Antibody substitutions on a helical face of Neisseria 5-carboxymethyl-2-hydroxymuconate isomerase

The surface covered by this antibody lies on 5-carboxymethyl-2-hydroxymuconate isomerase from Neisseria, and it is built mostly from two helical stretches and the loop beside them. The first helical stretch contributes the target's P19, E20, H22, Q23, N27 and S28. The chain then turns through a loop containing G29, L30 and E32, with E33 just beyond it. The second stretch contributes E75, L76, A79, E82, T83 and K86. The surface is mixed in character: small greasy patches around P19, L30, L76 and A79 sit among many acidic side chains, with K86 as a basic exception.

Target sequence: MPHLTVEYGGVEMPQEALPELHQTLLNSGLFEEYDLKIRLCRYEQADYLVGGSKQAFAHLTLRLLEGRSESAQAELSRALAETVQKLTAQAPSIQISVDLCDMVRATYTKTHR

The binder is an antibody Fv, a heavy-chain and a light-chain variable domain, with each chain numbered sequentially from its first residue.

Starting antibody sequence, heavy chain then light chain: VH: EVKLLESGPGLVQPSQTLSLTCTVSGFSLTGAIYSWVRQPPGKGLEWIAAIFRFGGKKYNSALKSRLSINRDTSKSQVFLKMNSLQTEDTAIYFCTRFDPGTYEGYWGPGTMVTVSS VL: DIQMTQSPPSLSASLGDKVTITCQASQDVFSFLAWYQQKPGKAPRQLIRYASDLDLGTPSRFSGSGSGRDFSFSISNVASEDIASYYCLQYYKIWTFGAGTKLEIK

Backbone model:
Amino acid sequence: MPHLTVEYGGVEMPQEALPELHQTLLNSGLFEEYDLKIRLCRYEQADYLVGGSKQAFAHLTLRLLEGRSESAQAELSRALAETVQKLTAQAPSIQISVDLCDMVRATYTKTHR
Amino acid sequence: EVKLLESGPGLVQPSQTLSLTCTVSGFSLTGAIYSWVRQPPGKGLEWIAAIFRFGGKKYNSALKSRLSINRDTSKSQVFLKMNSLQTEDTAIYFCTRFDPGTYEGYWGPGTMVTVSS
Amino acid sequence: DIQMTQSPPSLSASLGDKVTITCQASQDVFSFLAWYQQKPGKAPRQLIRYASDLDLGTPSRFSGSGSGRDFSFSISNVASEDIASYYCLQYYKIWTFGAGTKLEIK
Repeated sequence: MPHLTVEYGGVEMPQEALPELHQTLLNSGLFEEYDLKIRLCRYEQADYLVGGSKQAFAHLTLRLLEGRSESAQAELSRALAETVQKLTAQAPSIQISVDLCDMVRATYTKTHR
Repeated sequence: EVKLLESGPGLVQPSQTLSLTCTVSGFSLTGAIYSWVRQPPGKGLEWIAAIFRFGGKKYNSALKSRLSINRDTSKSQVFLKMNSLQTEDTAIYFCTRFDPGTYEGYWGPGTMVTVSS
Repeated sequence: DIQMTQSPPSLSASLGDKVTITCQASQDVFSFLAWYQQKPGKAPRQLIRYASDLDLGTPSRFSGSGSGRDFSFSISNVASEDIASYYCLQYYKIWTFGAGTKLEIK
């Protein structure tokens, strides 16, 4: 089911970042809450470049099962970008990108105890 | 500028099906989340159903088997159906609009539904 | 489901008083909490969103605070038009309201 990964550097994520991203996904109406998985992955200054420099960045990858319309995905992509813009408003310059990737149902496996 | 207006039958008998309509002006239906909330006389507020921007639906778990929420975006209307009415379903039913980006909430004036034989 | 415990259930105040209403959530709702005013015979009106952000048209004598599980709502300088029932709402998950607080002026 949906997996959201936020890779970022050169900016601090506020304490509310995870619940705000959770709300953005939940308020899309596309997912069951139990299935939402969200992770923040911070990169230290030594470990990234943007445009050959240390400009702040946030790149979101949402992997979700296939079958949603292109328009629904485009709206969700925009909503996620808006959430990150709000969360990073203190940064004077930041590049924000969002990518939605369909997962093939036949090769996606989920188990739990 | 947002106006939500509920309409319904007023008086219904037990076991019948309730049909409510919320007519929305000033906003498109696909821009926000629309919910039904009810309030029995002298009691608090109870959320019962929502329809999300892209047509996803959620229901109060205690009532889910009796509920159906739908919309007609071309007419700017949101609908609620509730089957197998009981006297405890007597309440004012409100339509609400909630913006998930700004957290602004708008409410209609409500419509009274009395379930009595 | 998240349960909201709101207290007190009723409150009597004199004009000009400060009153405080609390809500406690059974789970973390972060800051996804709103405060509503409902005057007798009227629909609820949202006064505060995101725990502390006043909605447009909400007088500055209203305030909200808290995060996580514990939230407070206050009215400073209570006026006669504040006679109403007040409800908290968590909207982090499926909506649940507090039971309400009825404010009367003595």

In the starting model, the heavy chain covered the end of the first helix, the loop and part of the second helix. Its I33, F52 and P100 lay against the target's N27, F54 sat over S28, L30 and E75, R53 formed a salt bridge with E75, K58 formed one with E32, and Y103 hydrogen-bonded to E20. The light chain sat nearer P19, E20 and Q23, using F30, F32, Y50 and Y92, while its K93 formed a salt bridge with the target's E33.

The structures and the binding outcomes alike were computed with a model of the interface, not measured at the bench. Whether any of these antibodies really binds is unknown. Each mutant was compared with the template, meaning the best-predicted design up to that point, and replaced it only if it was predicted to be better.

The first mutant carried heavy-chain G101I, in the third heavy-chain loop. G101 has no side chain and made only slight contact with the target's K86. The predicted affinity of G101I was retained from the template, at about the same level, so the template stayed unchanged. In the model, the backbone of I101 hydrogen-bonded to K86, and the neighboring heavy-chain F54 also reached L76. The contacts do not explain why these additions brought no predicted gain.

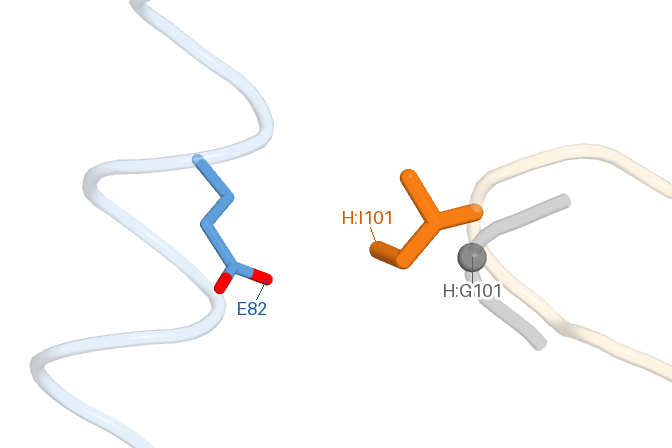
Heavy-chain G101I near the target's E82, with the old side chain in gray, the new one in orange and the target residue in blue. Throughout, dashed lines are the polar contacts of just the one model drawn; the discussion ignores those that don't recur across predictions.

The next mutant combined heavy-chain P100L + light-chain F30A. P100 rested against the target's N27, and F30, in the first light-chain loop, lay against P19. For this pair, the model expected binding to fall, and by a large margin, so the template was kept. Neither new side chain was placed with confidence. Trimming F30 to alanine removed a large aromatic surface, which probably hurt, but the two substitutions came together and the loss cannot be assigned to either.

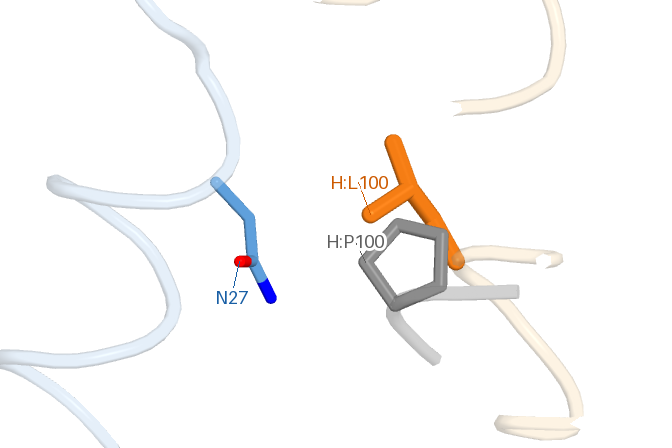
Heavy-chain P100L beside the target's N27.

Heavy-chain F54L followed, in the second heavy-chain loop, where F54 covered the target's S28, L30 and E75. In simulations of the complex, the F54L variant was predicted to bind more favorably than the template, and it became the new template. L54 kept contact with the same three residues, and its backbone formed a hydrogen bond with the backbone of S28. A likely reason is that a smaller, still greasy side chain suited this spot beside L30 at least as well as the bulky ring.

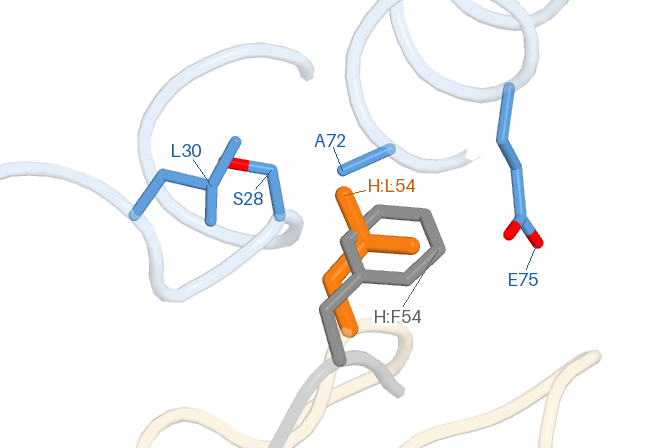
Heavy-chain F54L near the target's S28, L30, A72 and E75.

The mutant after that paired heavy-chain Y103T + light-chain Y92Q. Y103 hydrogen-bonded to the target's E20. Y92, in the third light-chain loop, lay against H22 and Q23, and its backbone hydrogen-bonded to Q23. The predicted affinity was greatly diminished versus the template, which was retained. No reliable placement emerged for either new residue. Both substitutions replaced an aromatic ring with a smaller polar side chain, so lost contact area is a plausible cause, though the pair does not show which position mattered more.

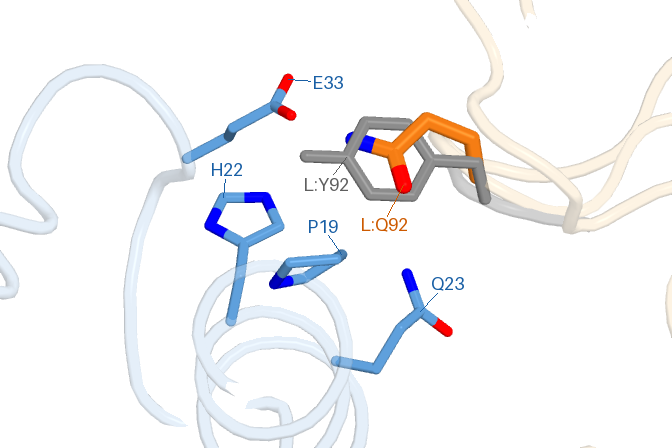
Light-chain Y92Q, laid onto the earlier design's pose, near the target's P19, H22, Q23 and E33.

Heavy-chain L54E then put an acidic side chain at the position that now held leucine. L54 was in contact with the target's S28, L30 and E75 and shared a backbone-to-backbone hydrogen bond with S28. For L54E, the model expected binding to fall, plainly though not drastically, and leucine stayed in the template. The glutamate had no confident placement. The likely problem was charge: a negative side chain had replaced a greasy one close to the target's own E75.

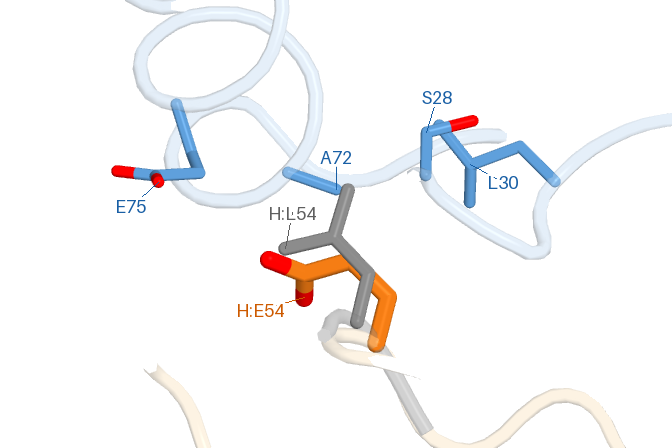
Heavy-chain L54E near the target's S28, L30, A72 and E75.

Heavy-chain G101Q came next, replacing the glycine that only grazed the target's K86 with a long polar side chain. In simulations of the complex, the G101Q variant was predicted to bind about as favorably as the template, which did not change. The modelled glutamine was busy nonetheless. Its side chain hydrogen-bonded to E82, T83 and the backbone of A79, while its own backbone hydrogen-bonded to K86. One possible reason for the flat result is that a polar side chain gives up contacts with water to make such bonds, so the net gain can be small.

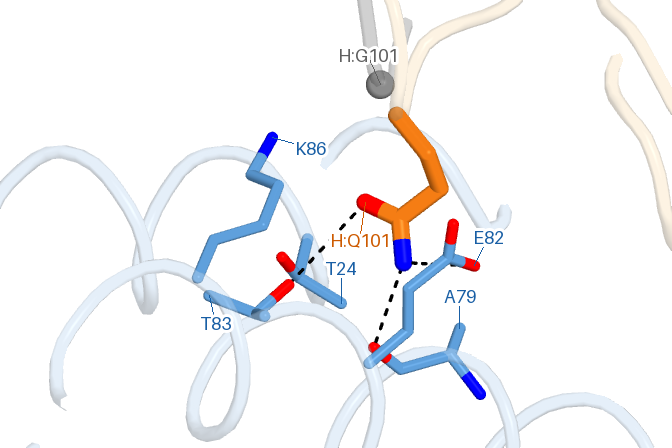
Heavy-chain G101Q near the target's T24, A79, E82, T83 and K86.

Heavy-chain P100T returned to the proline that rested on the target's N27. The predicted affinity of P100T was retained from the template, about level with it, and proline was kept. T100 still lay against N27. The two side chains are similar in size, which probably let one stand in for the other.

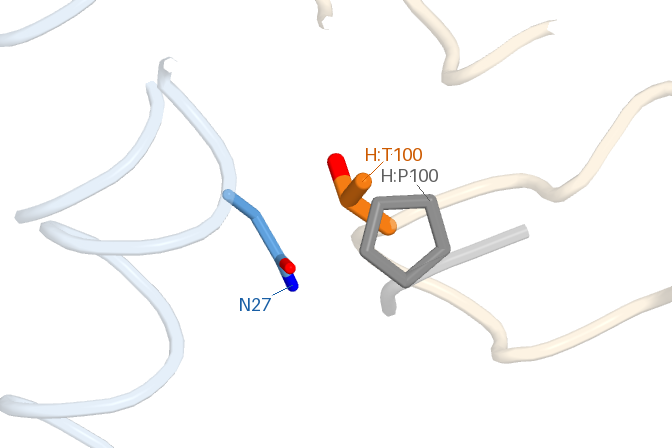
Heavy-chain P100T beside the target's N27.

The following mutant joined heavy-chain R53S + light-chain F30Y. In this template, R53 no longer showed its starting salt bridge and made only light contact with the target's N27, S28, E75 and A79, while F30 lay against P19. For the pair, the model expected binding to rise, and both substitutions entered the template. The side chain of S53 hydrogen-bonded to the backbone of N27, and the two residues also shared a backbone-to-backbone hydrogen bond. Y30 kept the contact with P19. The short polar serine may have suited N27 better than a long arginine with little to hold, but the gain belongs to the pair, since neither substitution was tested alone.

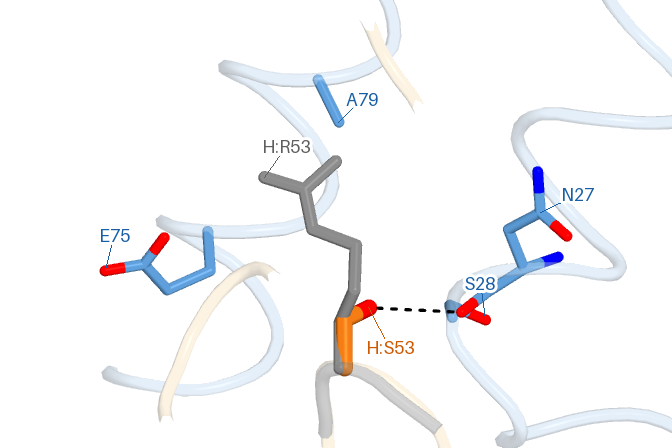
Heavy-chain R53S near the target's N27, S28, E75 and A79.

Heavy-chain I33L + light-chain Y30F was then tried. I33, in the first heavy-chain loop, lay against the target's N27, and Y30 lay against P19, so the second substitution restored the starting residue there. In simulations of the complex, this double mutant was predicted to bind less favorably than the template, which was left as it was. L33 made only marginal contact with N27, whereas F30 still covered P19. The weakened contact at position 33 is a reasonable suspect, but loss of the tyrosine hydroxyl could also have contributed.

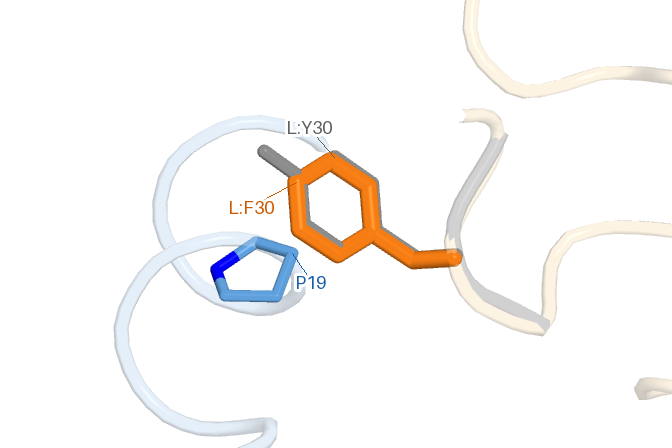
Light-chain Y30F beside the target's P19.

Light-chain Y92D tested an acidic side chain at the tyrosine that lay against the target's H22 and Q23 and hydrogen-bonded to Q23 through its backbone. The predicted affinity of Y92D was diminished far below the template, and tyrosine was kept. The aspartate could not be placed with confidence. Repulsion is the likely reason, because a negative charge here would sit in the neighborhood of the target's acidic E33.

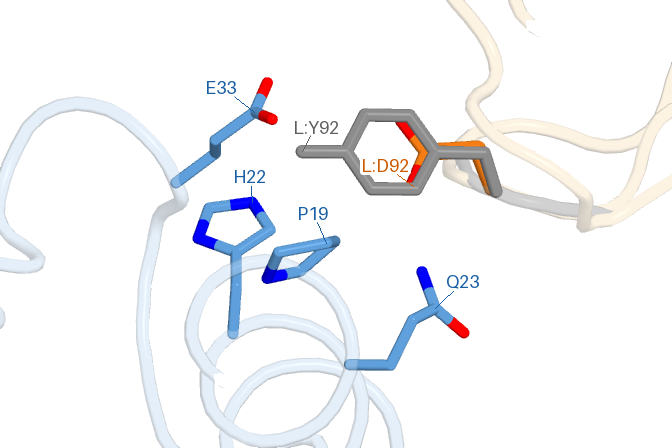
Light-chain Y92D, laid onto the earlier design's pose, near the target's P19, H22, Q23 and E33.

Light-chain Y92F made a much gentler change at the same tyrosine, removing only its hydroxyl while leaving the ring that covered the target's H22 and Q23. For Y92F, the model expected binding to hold at about the same level, so the template stood. F92 kept its contacts with H22 and Q23, although the backbone hydrogen bond to Q23 was no longer seen. The preserved aromatic ring probably accounts for the steady prediction, which also suggests that the hydroxyl contributed little.

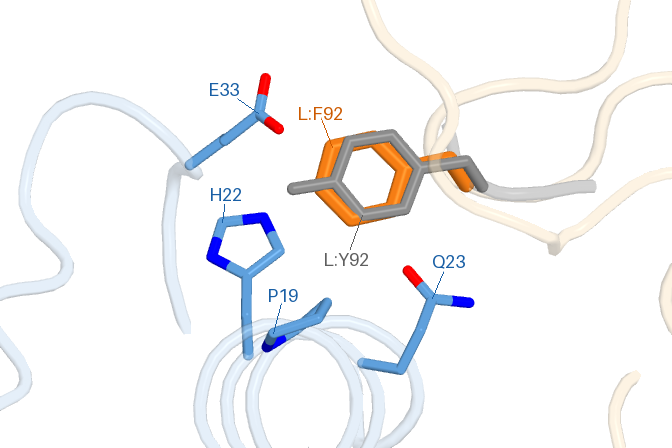
Light-chain Y92F near the target's P19, H22, Q23 and E33.

Light-chain F32H addressed the first light-chain loop, where F32 lay across the target's P19, E20 and Q23. In simulations of the complex, the F32H variant was predicted to bind far less favorably than the template, and phenylalanine was retained. H32 hydrogen-bonded to E20 and still touched Q23, and the backbone of the neighboring light-chain Y91 gained a hydrogen bond to Q23, but the contact with P19 was gone. The likely reason is that a smaller, more polar ring was a poor substitute for phenylalanine against a greasy proline, and the new hydrogen bonds did not make up for it.

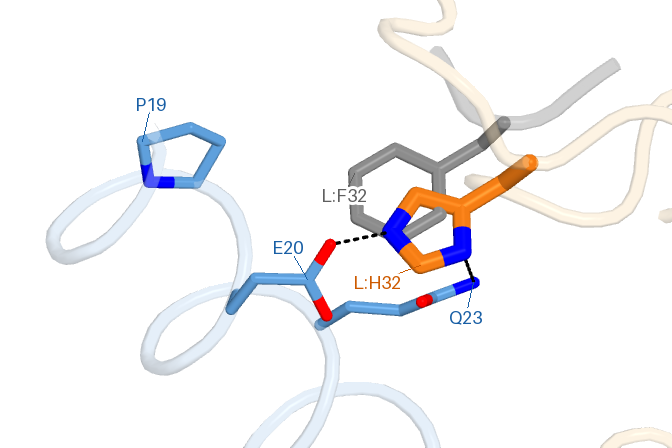
Light-chain F32H near the target's P19, E20 and Q23.

Light-chain Y92R placed a long, positively charged side chain where Y92 had lain against the target's H22 and Q23, with its backbone hydrogen-bonded to Q23. The predicted affinity of Y92R was improved over the template, and arginine was carried forward. R92 kept the backbone hydrogen bond to Q23 and formed a salt bridge with E33, while light-chain Y91 added a backbone hydrogen bond to Q23. Opposite charge is the probable reason, and it agrees with the poor prediction for aspartate at this position.

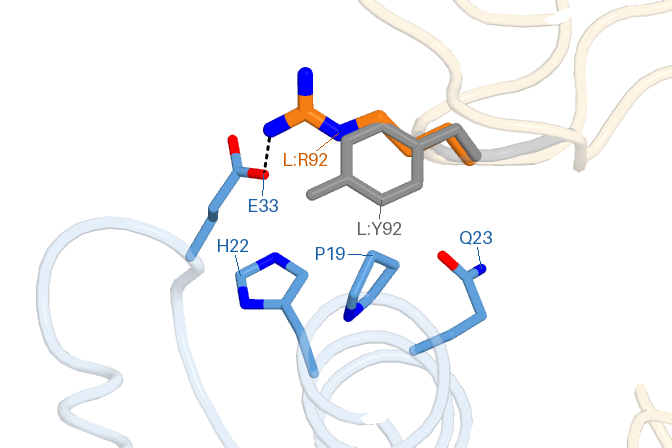
Light-chain Y92R near the target's P19, H22, Q23 and E33.

Heavy-chain K58R exchanged one basic residue for another at the edge of the second heavy-chain loop, where K58 formed a salt bridge with the target's E32. For K58R, the model expected binding to hold, about even with the template, and lysine stayed. R58 preserved the salt bridge and added a side-chain hydrogen bond to the backbone of F31. The shared positive charge probably did most of the work, with the extra bond adding little.

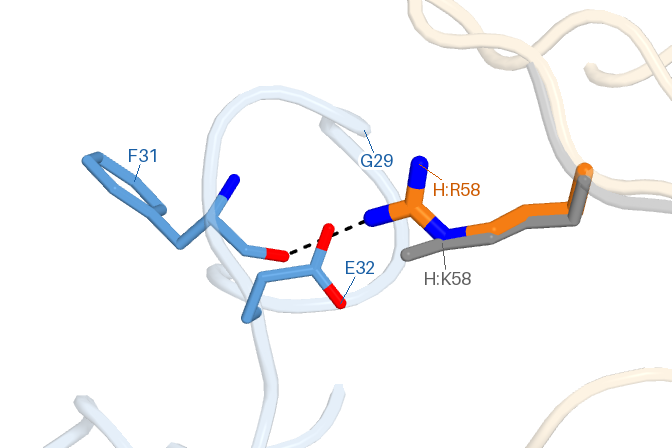
Heavy-chain K58R near the target's G29, F31 and E32.

Light-chain Y30W enlarged the aromatic side chain resting on the target's P19. In simulations of the complex, the Y30W variant was predicted to bind about as favorably as the template, which kept its tyrosine. W30 covered P19 and also reached H22. An aromatic ring over P19 seemed to be enough here, since the larger one brought no clear predicted advantage.

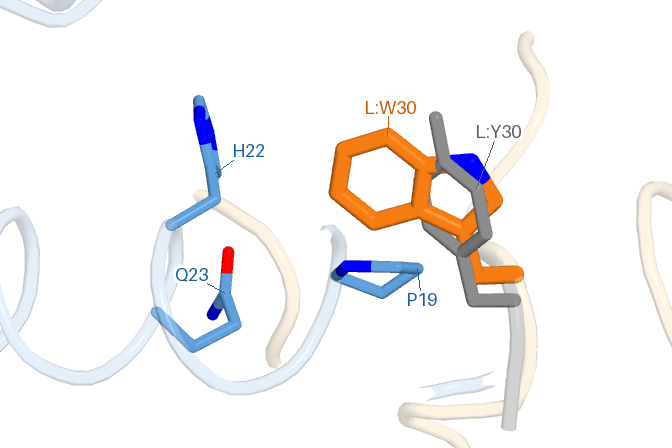
Light-chain Y30W near the target's P19, H22 and Q23.

Heavy-chain G101I was then made again, this time in a template that already carried L54 and S53 in the heavy chain and Y30 and R92 in the light chain. Here G101 hydrogen-bonded to the target's K86 through its backbone. The predicted affinity of G101I was improved over this template, and isoleucine was adopted. I101 kept the backbone hydrogen bond and laid its side chain against A79, while heavy-chain Y103 gained contact with E20. Greasy contact with A79, absent from the earlier model of this substitution, may explain the gain. The changed surroundings evidently mattered, though the contacts do not show which earlier substitution made the difference.

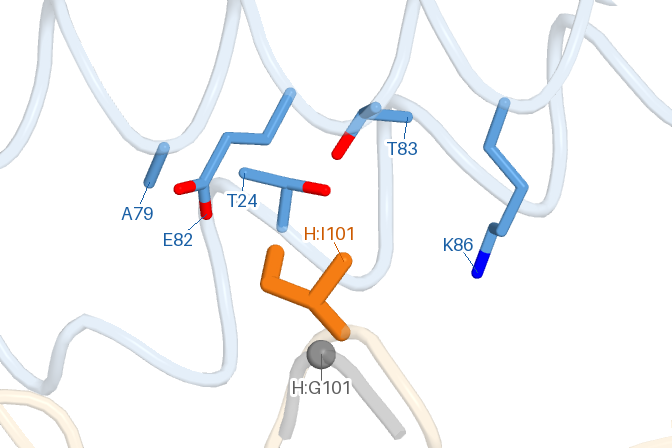
Heavy-chain G101I near the target's T24, A79, E82, T83 and K86.

Heavy-chain T30S trimmed a residue in the first heavy-chain loop that only brushed the target's E75. For T30S, the model expected binding to hold at about the same level, and threonine was left in place. S30 touched E75 just as lightly. With so little contact before or after, a neutral prediction is unsurprising.

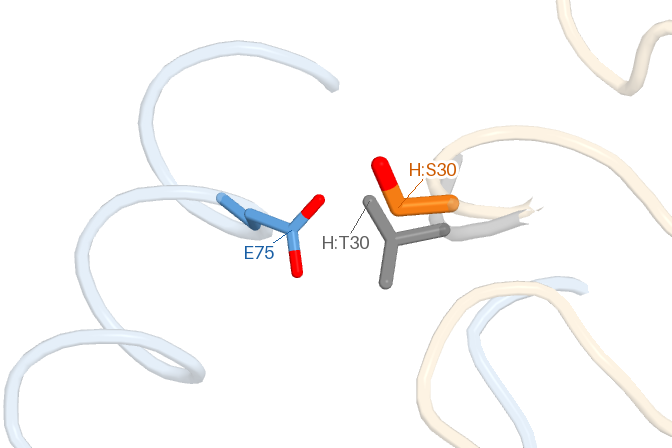
Heavy-chain T30S near the target's E75.

Heavy-chain F52L replaced the phenylalanine that lay against the target's N27 and G29. In simulations of the complex, the F52L variant was predicted to bind about as favorably as the template, so phenylalanine remained. L52 kept its contact with G29 but not the one with N27. A greasy side chain of either shape was apparently adequate, perhaps because other heavy-chain residues still covered N27.

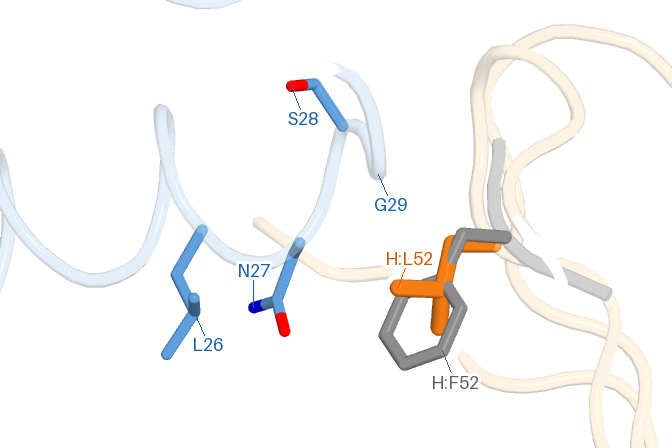
Heavy-chain F52L near the target's L26, N27, S28 and G29.

The best design overall was therefore the template that had taken up the second G101I. It differed from the starting antibody by heavy-chain R53S + F54L + G101I and light-chain F30Y + Y92R. It was predicted to bind far better than the start, although the model was only moderately confident in its interface.

Final antibody sequence, heavy chain then light chain: VH: EVKLLESGPGLVQPSQTLSLTCTVSGFSLTGAIYSWVRQPPGKGLEWIAAIFSLGGKKYNSALKSRLSINRDTSKSQVFLKMNSLQTEDTAIYFCTRFDPITYEGYWGPGTMVTVSS VL: DIQMTQSPPSLSASLGDKVTITCQASQDVYSFLAWYQQKPGKAPRQLIRYASDLDLGTPSRFSGSGSGRDFSFSISNVASEDIASYYCLQYRKIWTFGAGTKLEIK

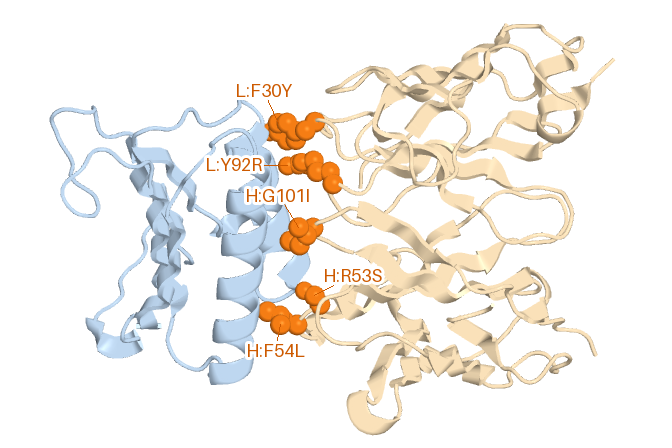
The whole final complex, with the target in pale blue, the binder in pale orange and the side chains that differ from the start shown as orange spheres.

Taken together, the predictions favor a binder that matches each patch of this surface with its own chemistry. Near the target's L30 and E75, heavy-chain position 54 should be greasy and of moderate size: leucine was preferred to phenylalanine, and glutamate was unfavorable. Over P19, light-chain position 32 should stay phenylalanine, since histidine was predicted to cost a great deal. Light-chain position 30 also appears to want an aromatic ring, with tyrosine and tryptophan about equal. The case against alanine there is less certain, because it was tried only alongside another substitution.

The acidic residues call for positive partners. Facing E33, light-chain position 92 was predicted to do best with arginine, to tolerate tyrosine or phenylalanine, and to fare very badly with aspartate. Facing E32, heavy-chain position 58 accepted lysine or arginine equally in the model. Acidic side chains are best avoided at light-chain 92 and heavy-chain 54.

Around N27, the predictions favor compact heavy-chain residues at position 100, where proline and threonine were interchangeable, and a greasy one at position 52, where phenylalanine and leucine were. Serine at 53 and isoleucine at 33 look sensible, but both rest on paired substitutions, as does keeping tyrosine at 103 to meet E20. Near A79 and K86, heavy-chain position 101 gained from isoleucine only in the later template, while glutamine, tested only in an earlier one, made more hydrogen bonds without a predicted benefit. The broader lesson is that adding contacts did not guarantee a better prediction, and that a substitution with no effect in one template may be worth testing again once its surroundings have changed.